A binder for this site on a ricin B lectin domain-containing protein faces a mixed chemical problem. Exposed aromatic and aliphatic side chains lie among acidic residues and open stretches of backbone, so it must cover greasy surface without leaving polar groups short of partners.

Target sequence: MSAHTAPVVEAGTYRLRNVASGLLLEVYGAKTGGGANVQQGEENGSAAQLWQVSPVHDGAALHHLVNAHSGKRLDVANASTENGANIQQWRANNFGAQEWLIEQHLEAPGTVTLVSFVSGLVLEVAEGSTEDGANVQQWEDTDSPGQWWQLEPVPHSA

Starting minibinder, 71 residues: MRKRNRNIDYFDAILIDPIYYTDDEELIEYVRKKIAEIKKKGLGRNSPEMKKLIKKLVKERQKVQEEKNKK

Predicted starting complex, target first:
């Protein structure tokens, strides 16, 4: 146990609400297939807007985010290391594109920045859009609200 | 920039990962040395040096997984 250790994000099911838009991270159309796009959307009660967050293994700093509807992981397309690379759901693999560091904001607990293991880039809504259906991608950290997500815990059965 | 909870930052997360998938002490020490070198140079997590290290880690992790699975 370290004196500098802050509370980790508890494993559980969450809505991820974009700070800029107030909209939720979701799989487009509640699709279950690998490669289905991830975007933001208005809250609609679908399990496609729920993400099971857990460490990649016991004691890990990196986490998987698994879509509660499809069982697939939040994934950087093609394991890209570039700005603007698309985000999708995909079956479990070990290419490094499905592992995320969750950086909590000290003055706004529950608000996080999600850093991709493979790229060091962060999850964002493209261009900080506030539109329903706007795309989600990775981009370098610019400390912008379109790159910030509120983790809203839900009961596991929700 | 907002202050982030940095008890485990991106570089720390990379230092932890090899411990959990391999017991190759030479690889683990190599990773520690490279991260220290990158940080000493003031290079960021998106630097070409960091991307190269991550590509190496991904390859090594997949190689270990493939050896365990033997298909």
């Amino acid at each position: 146990m370290s004196a500098h250790t802050a509370p980790v994000v508890e494993a559980g099911t969450y809505r991820l609400r974009n700070v800029a838009s107030g909209l939720l991270l979701e799989v487009y159309g509640a699709k279950t297939g690998g490669g289905a796009n991830v975007q933001q959307g208005e809250e609609n009660g679908s399990a496609a807007q729920l993400w099971q967050v857990s460490p990649v293994h016991d004691g890990a700093a990196l986490h998987h985010l698994v879509n509660a509807h499809s069982g697939k992981r939040l994934d950087v397309a093609n394991a890209s290391t570039e700005n603007g690379a698309n985000i999708q759901q995909w079956r479990a693999n070990n290419f490094g594109a499905q592992e995320w560091l969750i950086e909590q904001h000290l003055e706004a607990p529950g608000t996080v920045t999600l850093v991709s293991f493979v790229s060091g880039l962060v999850l964002e809504v493209a261009e900080g859009s506030t539109e329903d259906g706007a795309n989600v991608q990775q981009w370098e950290d610019t400390d912008s609200p379109g790159q910030w997500w509120q983790l809203e815990p839900v009961p596991h059965s929700a | 920039m907002r202050k982030r909870n940095r008890n485990i930052d991106y570089f720390d997360a990379i230092l932890i990962d090899p411990i959990y998938y391999t017991d190759d002490e030479e690889l683990i020490e190599y990773v520690r040395k490279k991260i220290a070198e990158i940080k000493k140079k003031g290079l960021g997590r998106n630097s070409p040096e960091m991307k190269k290290l991550i590509k190496k880690l991904v390859k090594e992790r997949q190689k270990v997984q493939e050896e365990k699975n033997k298909k």

Every structure and binding outcome described here is computed rather than measured.

At the start, the binder's basic N-terminal loop runs beside target Glu103 to Leu106. Its first and third helices meet around target Phe117, and its Arg45 reaches from a loop toward target Glu103 and Asp141. Each mutant is made from, and compared with, the best design so far.

## Mutant 1

What happens when Y20N+I54K puts polar side chains on two helices?

Prediction: This is a far poorer predicted binder. Binder Tyr20 originally rests against target His57 to Gly59 and hydrogen-bonds to the Asp58 backbone, while binder Ile54 covers target Phe117 and Val118. The mutant has no reliable placement. Losing the ring or putting charge on a greasy patch could each be responsible.

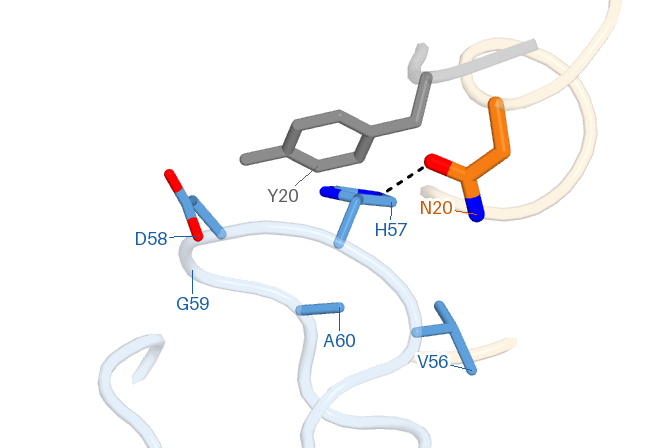
Y20N beside target His57, Asp58 and Gly59, with the old side chain gray, the new one orange and target residues blue. The close-ups each come from a single predicted structure, whose polar contacts are dashed; the text counts only contacts that most of the models share.

## Mutant 2

How does N7P+I54V fare, with a stiffer loop and a shorter helix side chain?

Prediction: By the model, it is much less likely to bind. Binder Asn7 originally touches target Thr5, but the new contacts are uncertain. Proline may restrict the loop unfavorably, or valine may cover target Phe117 and Val118 less fully.

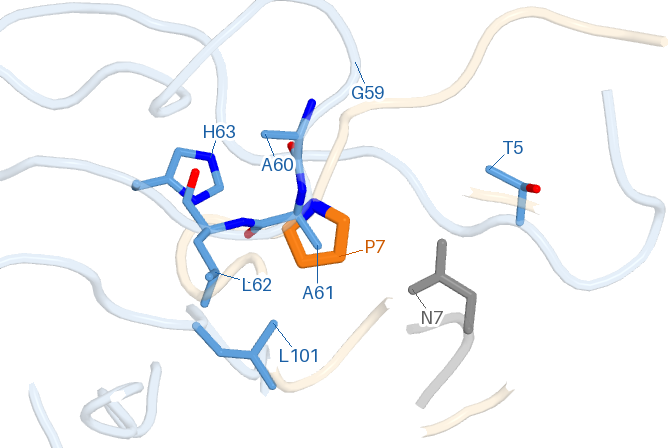
N7P, overlaid on the earlier pose, near target Thr5, Ala61 and Leu62.

## Mutant 3

Does R4K+K51R, which preserves charge, make a difference?

Prediction: It gives a far poorer predicted binder, with no dependable pose. Binder Arg4 normally pairs with target Glu103, Asp141 and Asp143 and hydrogen-bonds to His105 and Thr113. Lysine probably cannot reproduce the network of arginine's broad guanidinium group, although binder Lys51, which bonds to the target Thr81 backbone, changes too.

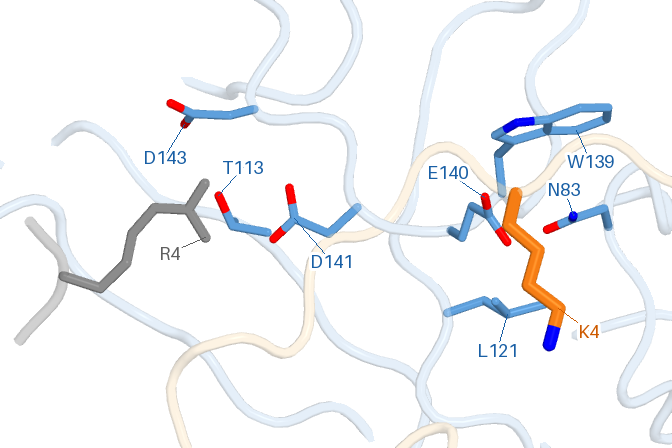
R4K, overlaid on the earlier pose, near target Thr113, Asp141 and Asp143.

## Mutant 4

What follows when R2E+R61Q replaces two arginines?

Prediction: Binding becomes much less likely, by the model. In the starting design, binder Arg2 contacts target His105 and Trp148, and binder Arg61 forms a salt bridge with target Glu99. The mutant cannot be placed confidently, plausibly because a more negative binder suits this acidic surface less well.

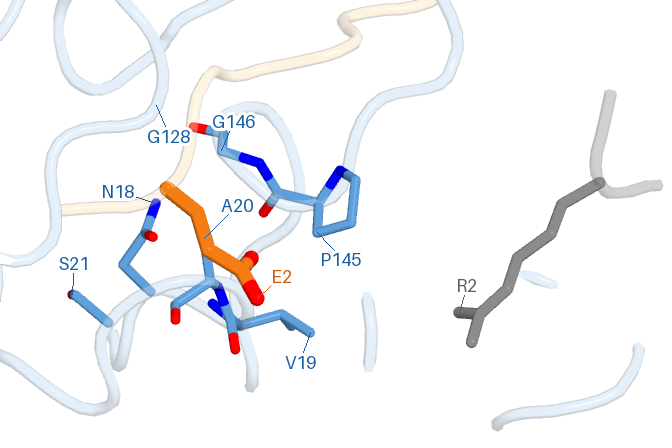
R2E, overlaid on the earlier pose, with target Asn18, Pro145 and Gly146.

## Mutant 5

And if N5F+R61I introduces hydrophobic side chains?

Prediction: The result is a far poorer predicted binder, of uncertain placement. Binder Asn5 starts between target Ala6 and Leu106, its backbone bonded to that of target Gln104. Phenylalanine may crowd this spot, and isoleucine cannot keep the salt bridge to target Glu99.

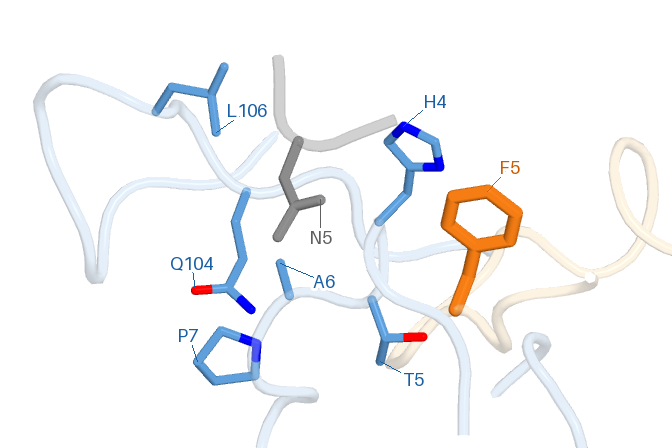
N5F, overlaid on the earlier pose, near target Ala6, Gln104 and Leu106.

## Mutant 6

What does Y10F+I16Q do in the first helix?

Prediction: It makes a better predicted binder, and both mutations are carried forward. Binder Phe10 gives up tyrosine's hydrogen bond to the target Phe117 backbone, but keeps contact with Val115, Phe117 and Gly120 and adds Leu101. Binder Gln16 bonds to the target Ala61 backbone, where isoleucine has no steady contact. A better-seated nonpolar ring, the new hydrogen bond, or both may explain the gain.

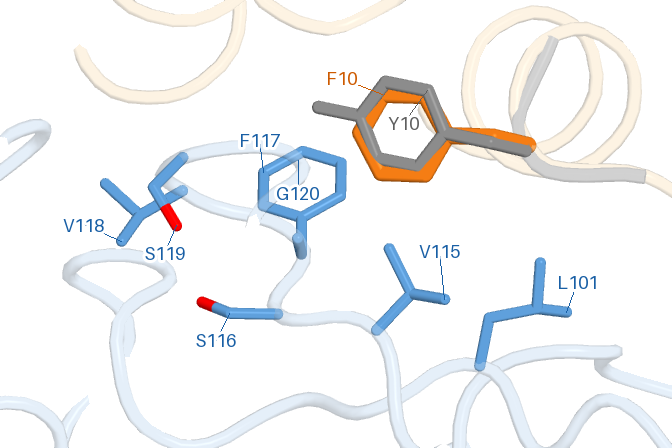
Y10F among target Leu101, Val115, Phe117 and Gly120.

## Mutant 7

How does the third helix take V58I+Q62G?

Prediction: The mutant is about as likely to bind, by the model, and is not kept. The larger binder Ile58 reaches target Phe117 as well as Phe95, while binder Gly62 loses glutamine's contact with that same Phe95. These changes may cancel, or both may matter little.

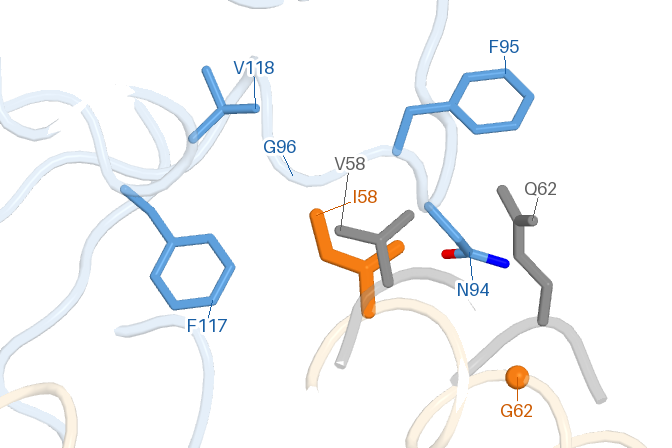
V58I+Q62G beside target Phe95 and Phe117.

## Mutant 8

What comes of shortening two side chains with K3S+I54V?

Prediction: It is neither a better nor a poorer predicted binder, and is set aside. Binder Ser3 loses the backbone pairing with target Leu106, while binder Val54 still covers target Phe117 and Val118. Valine's acceptability here points toward proline as the trouble in mutant 2, though the backgrounds differ.

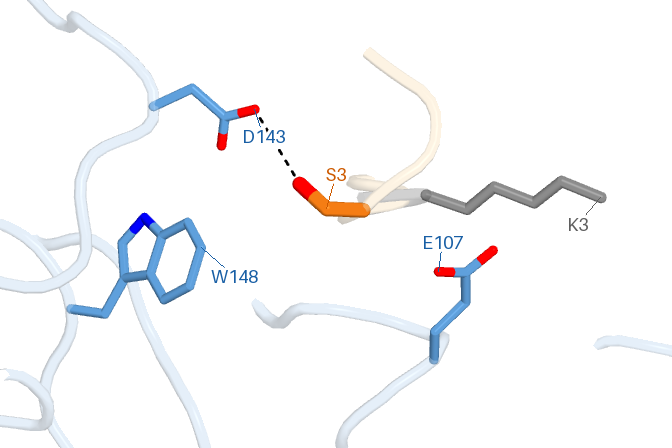
K3S, with the old binder overlaid on the new pose, near target Glu107, Asp143 and Trp148.

## Mutant 9

Where does I14T+R61K leave the design?

Prediction: It is a comparable predicted binder, so the best design so far stands. Binder Thr14 only grazes target Phe117, and binder Lys61 lacks arginine's contacts with target Glu99 and Phe117. That salt bridge therefore seems dispensable here, and its loss alone is unlikely to explain mutants 4 and 5.

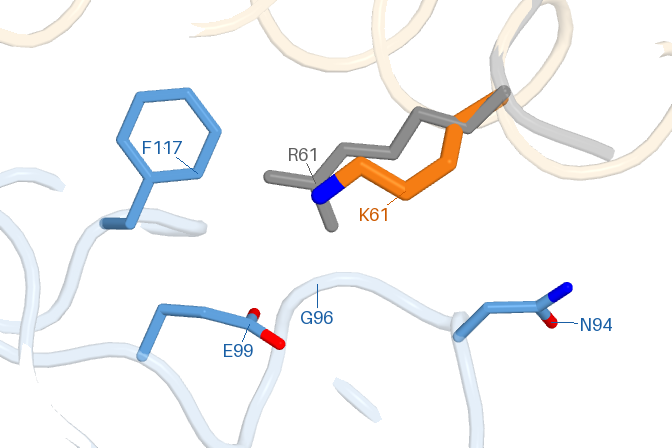
R61K near target Asn94, Glu99 and Phe117.

## Mutant 10

What is the effect of D17P+Y21F, which removes a carboxylate and a hydroxyl?

Prediction: By the model, this mutant is far less likely to bind. Replacing binder Asp17 removes a like charge near target Glu99, but also a contact with target Phe117. Neither ring at binder position 21 steadily touches the target. Proline lacks a backbone NH and may disturb the first helix, outweighing any electrostatic relief.

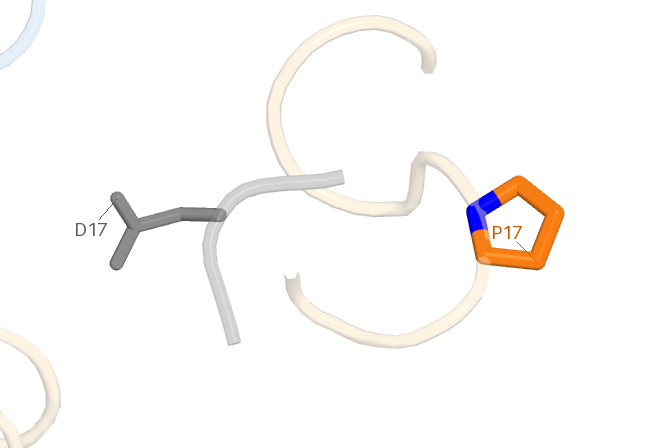
D17P, with the old binder overlaid on the new pose and no target residue near enough to draw.

## Mutant 11

How does F10M+N46S compare?

Prediction: It is a much poorer predicted binder. Binder Met10 still meets target Leu101, Val115 and Phe117 but misses Gly120. Binder Ser46 touches target Gly120 and Leu121, while neighboring Arg45 loses its hydrogen bond to the target backbone. A flexible chain may fill this patch less well than a flat ring, though neither mutation is tested alone.

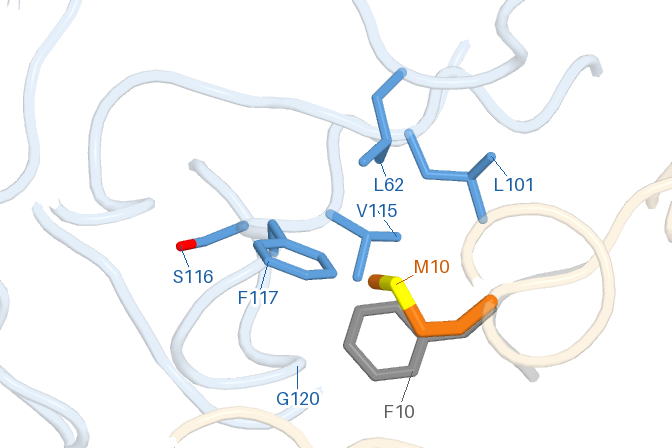
F10M among target Leu101, Val115, Phe117 and Gly120.

## Mutant 12

What if N7T+N46Q exchanges two loop asparagines for other polar residues?

Prediction: Binding is about equally likely, by the model, and neither mutation is retained. Binder Gln46 keeps contact with target Leu121 and bonds to the Gly120 backbone. Binder position 7 only brushes the target's N-terminus before and after. An exposed hydrogen bond may add little because water offers a similar one.

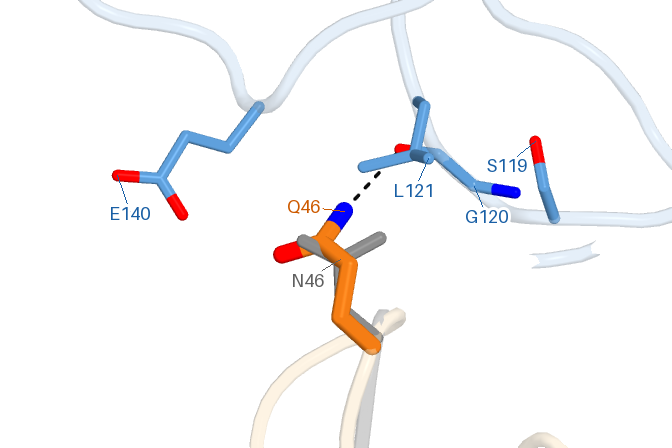
N46Q beside target Ser119, Gly120 and Leu121.

## Mutant 13

What happens when R6A+R45P takes two arginines out of the loops?

Prediction: A better predicted binder emerges and becomes the best design so far. Binder Arg6 has no steady partner by this stage, and Ala6 just skims target Leu106. Binder Pro45 stays against target Gly120 but gives up the salt bridges to Glu103 and Asp141. Elsewhere, binder Asn46 and Gln62 gain hydrogen bonds to the backbones of target Thr81 and Asn94, respectively. The contacts alone do not clearly explain the gain; proline may hold its loop in a useful shape.

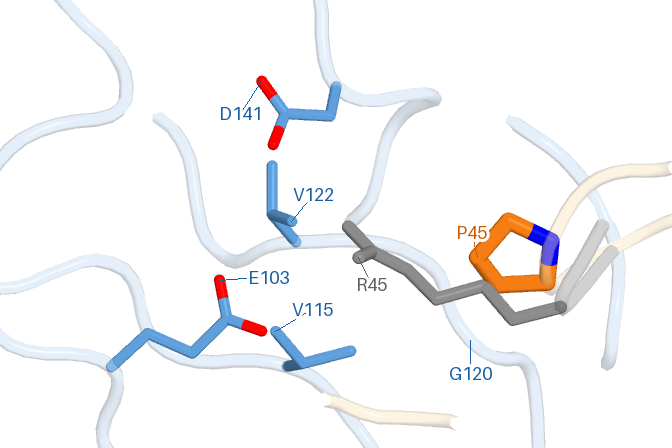
R45P near target Glu103, Gly120 and Asp141.

## Mutant 14

How does N7Q+I14T behave in this new background?

Prediction: It is much less likely to bind, by the model, and has no trustworthy pose. Beforehand, binder Asn7 touches target Ala6 and binder Ile14 touches target Phe117. Since I14T is tolerated in mutant 9, the cause may be the longer Gln7, the combination or the changed background.

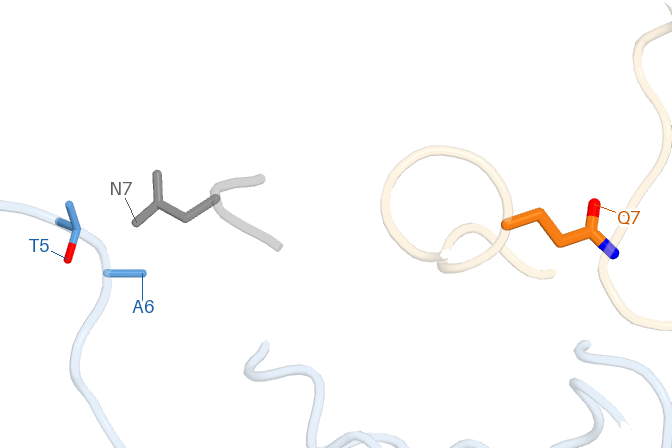
N7Q, overlaid on the earlier pose, beside target Thr5 and Ala6.

## Mutant 15

What does M1K+V58I bring, with extra charge and a larger branched side chain?

Prediction: This is a poorer predicted binder. Binder Lys1 gains a salt bridge to target Asp141, whereas methionine only grazes target Glu107, and binder Ile58 again adds target Phe117. These added contacts do not explain the decline.

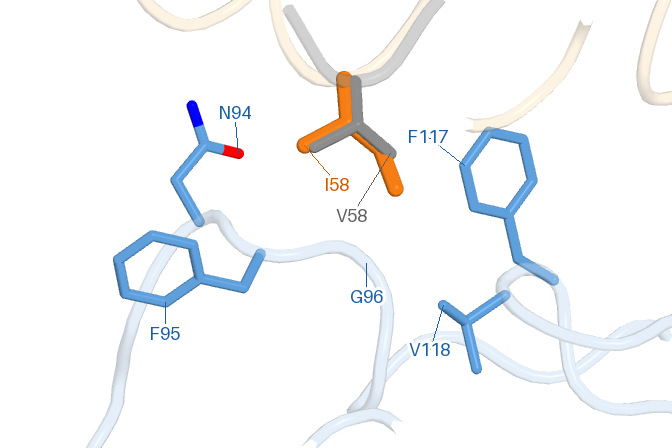
V58I beside target Phe95, Phe117 and Val118.

## Mutant 16

Does replacing two lysines through K3N+K51I matter?

Prediction: The model makes binding far less likely, and the placement is unresolved. In the best design so far, binder Lys3 lies along target Leu106 and Glu107, and binder Lys51 touches target Thr81 and pairs with Glu82. Given the earlier tolerance of K3S, losing the Lys51 salt bridge is a reasonable suspect.

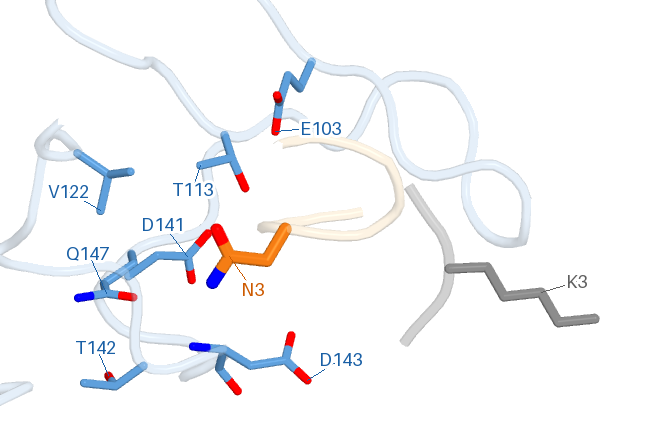
K3N, overlaid on the earlier pose, near target Glu103, Asp141 and Asp143.

## Mutant 17

What results from the loop mutations N5I+T22S?

Prediction: They yield a much poorer predicted binder. Binder Ile5 touches target Leu106 and pairs with the Gln104 backbone, where asparagine now makes only glancing contact. Binder position 22 has no steady contact either way. However, binder Tyr20 and Gln62 lose their hydrogen bonds to target Gly59 and Asn94, so a closer local fit may cost contacts elsewhere.

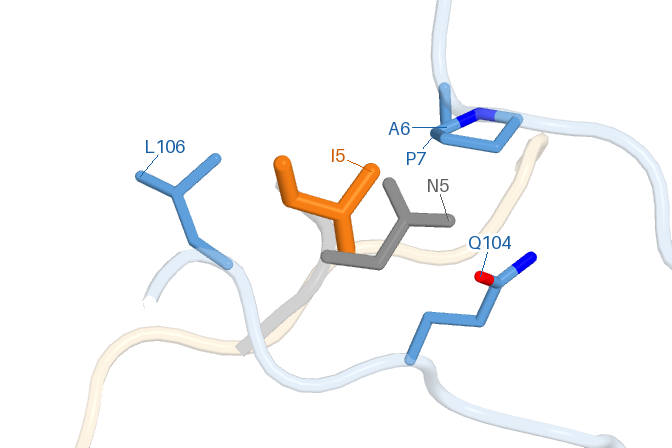
N5I beside target Ala6, Gln104 and Leu106.

## Mutant 18

How do the branched side chains of F10L+Q62T fare?

Prediction: This mutant is far less likely to bind, by the model, and no convincing pose emerges. It replaces both the binder's ring against target Leu101, Val115, Phe117 and Gly120 and the glutamine bonded to target Asn94. Together with mutant 11 and the tolerance of Q62G, this suggests that binder position 10 needs aromatic shape as well as hydrophobicity.

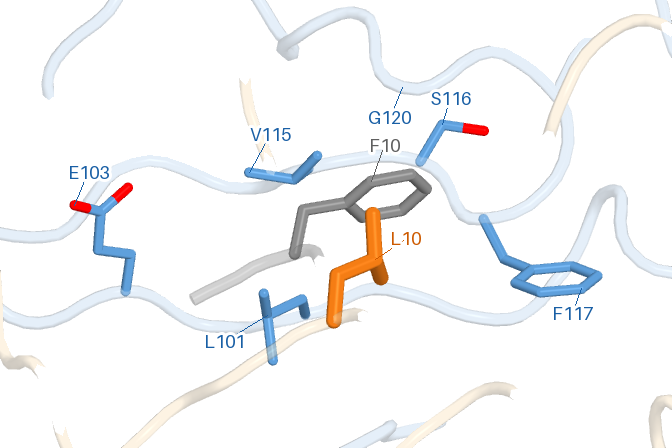
F10L among target Leu101, Val115, Phe117 and Gly120.

## Mutant 19

What happens when N5Y+L57K adds a ring to the loop and a charge to the third helix?

Prediction: It is a far poorer predicted binder. Binder Tyr5 engages target Ala6, Gln104 and Leu106, while binder Lys57, like leucine, hardly reaches target Phe117. The pose shifts, and binder Arg4, Tyr20 and Pro45 lose interactions with target Thr113, Gly59 and Gly120, respectively. Bulk at position 5 may displace the binder, or lysine may unsettle its helical packing.

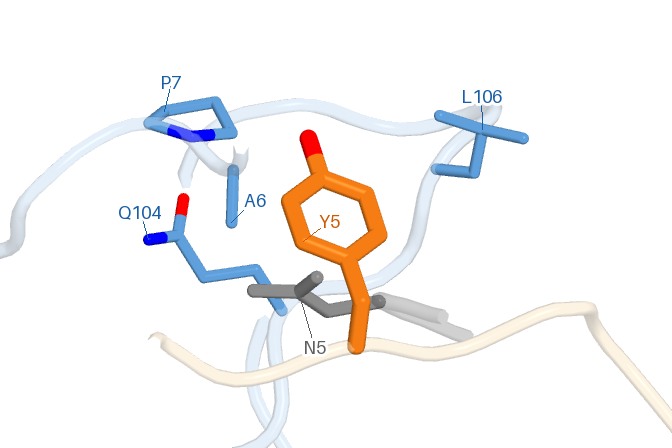
N5Y beside target Ala6, Gln104 and Leu106.

## What the predictions favor

The best design overall is mutant 13, which carries R6A+Y10F+I16Q+R45P and is a far better predicted binder than the start.

Final sequence: MRKRNANIDFFDAILQDPIYYTDDEELIEYVRKKIAEIKKKGLGPNSPEMKKLIKKLVKERQKVQEEKNKK

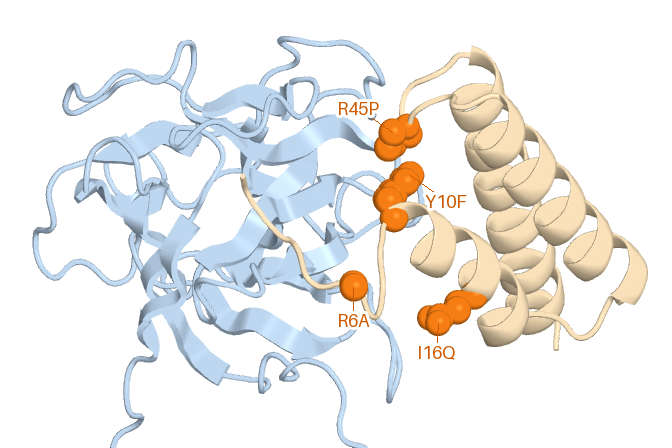
The final complex, with the target pale blue, the binder pale orange and side chains that differ from the start as orange spheres.

Because the mutations come in pairs, preferences at single positions remain inferences. At the center, the predictions favor an aromatic ring at binder position 10, with phenylalanine covering target Leu101, Val115, Phe117 and Gly120. Binder Ile14, Ile54 and Val58 extend the nonpolar cover across target Phe117, Val118 and Phe95, and valine appears acceptable at position 54.

Around this patch, they favor binder Arg4 against target Glu103 and Asp141, binder Arg2 near target Asp143, binder Lys51 beside target Glu82, and binder Tyr20 along the target's His57 loop. The binder's Ala6 and Pro45 are favored together, while Gln16 accompanies Phe10 but has no steady contact in the final complex.

The predictions argue against aliphatic replacements at binder position 10, bulky or hydrophobic residues at 5, charge at 54, and proline at 7 or 17. They favor keeping the whole interface seated over adding an isolated contact at its edge.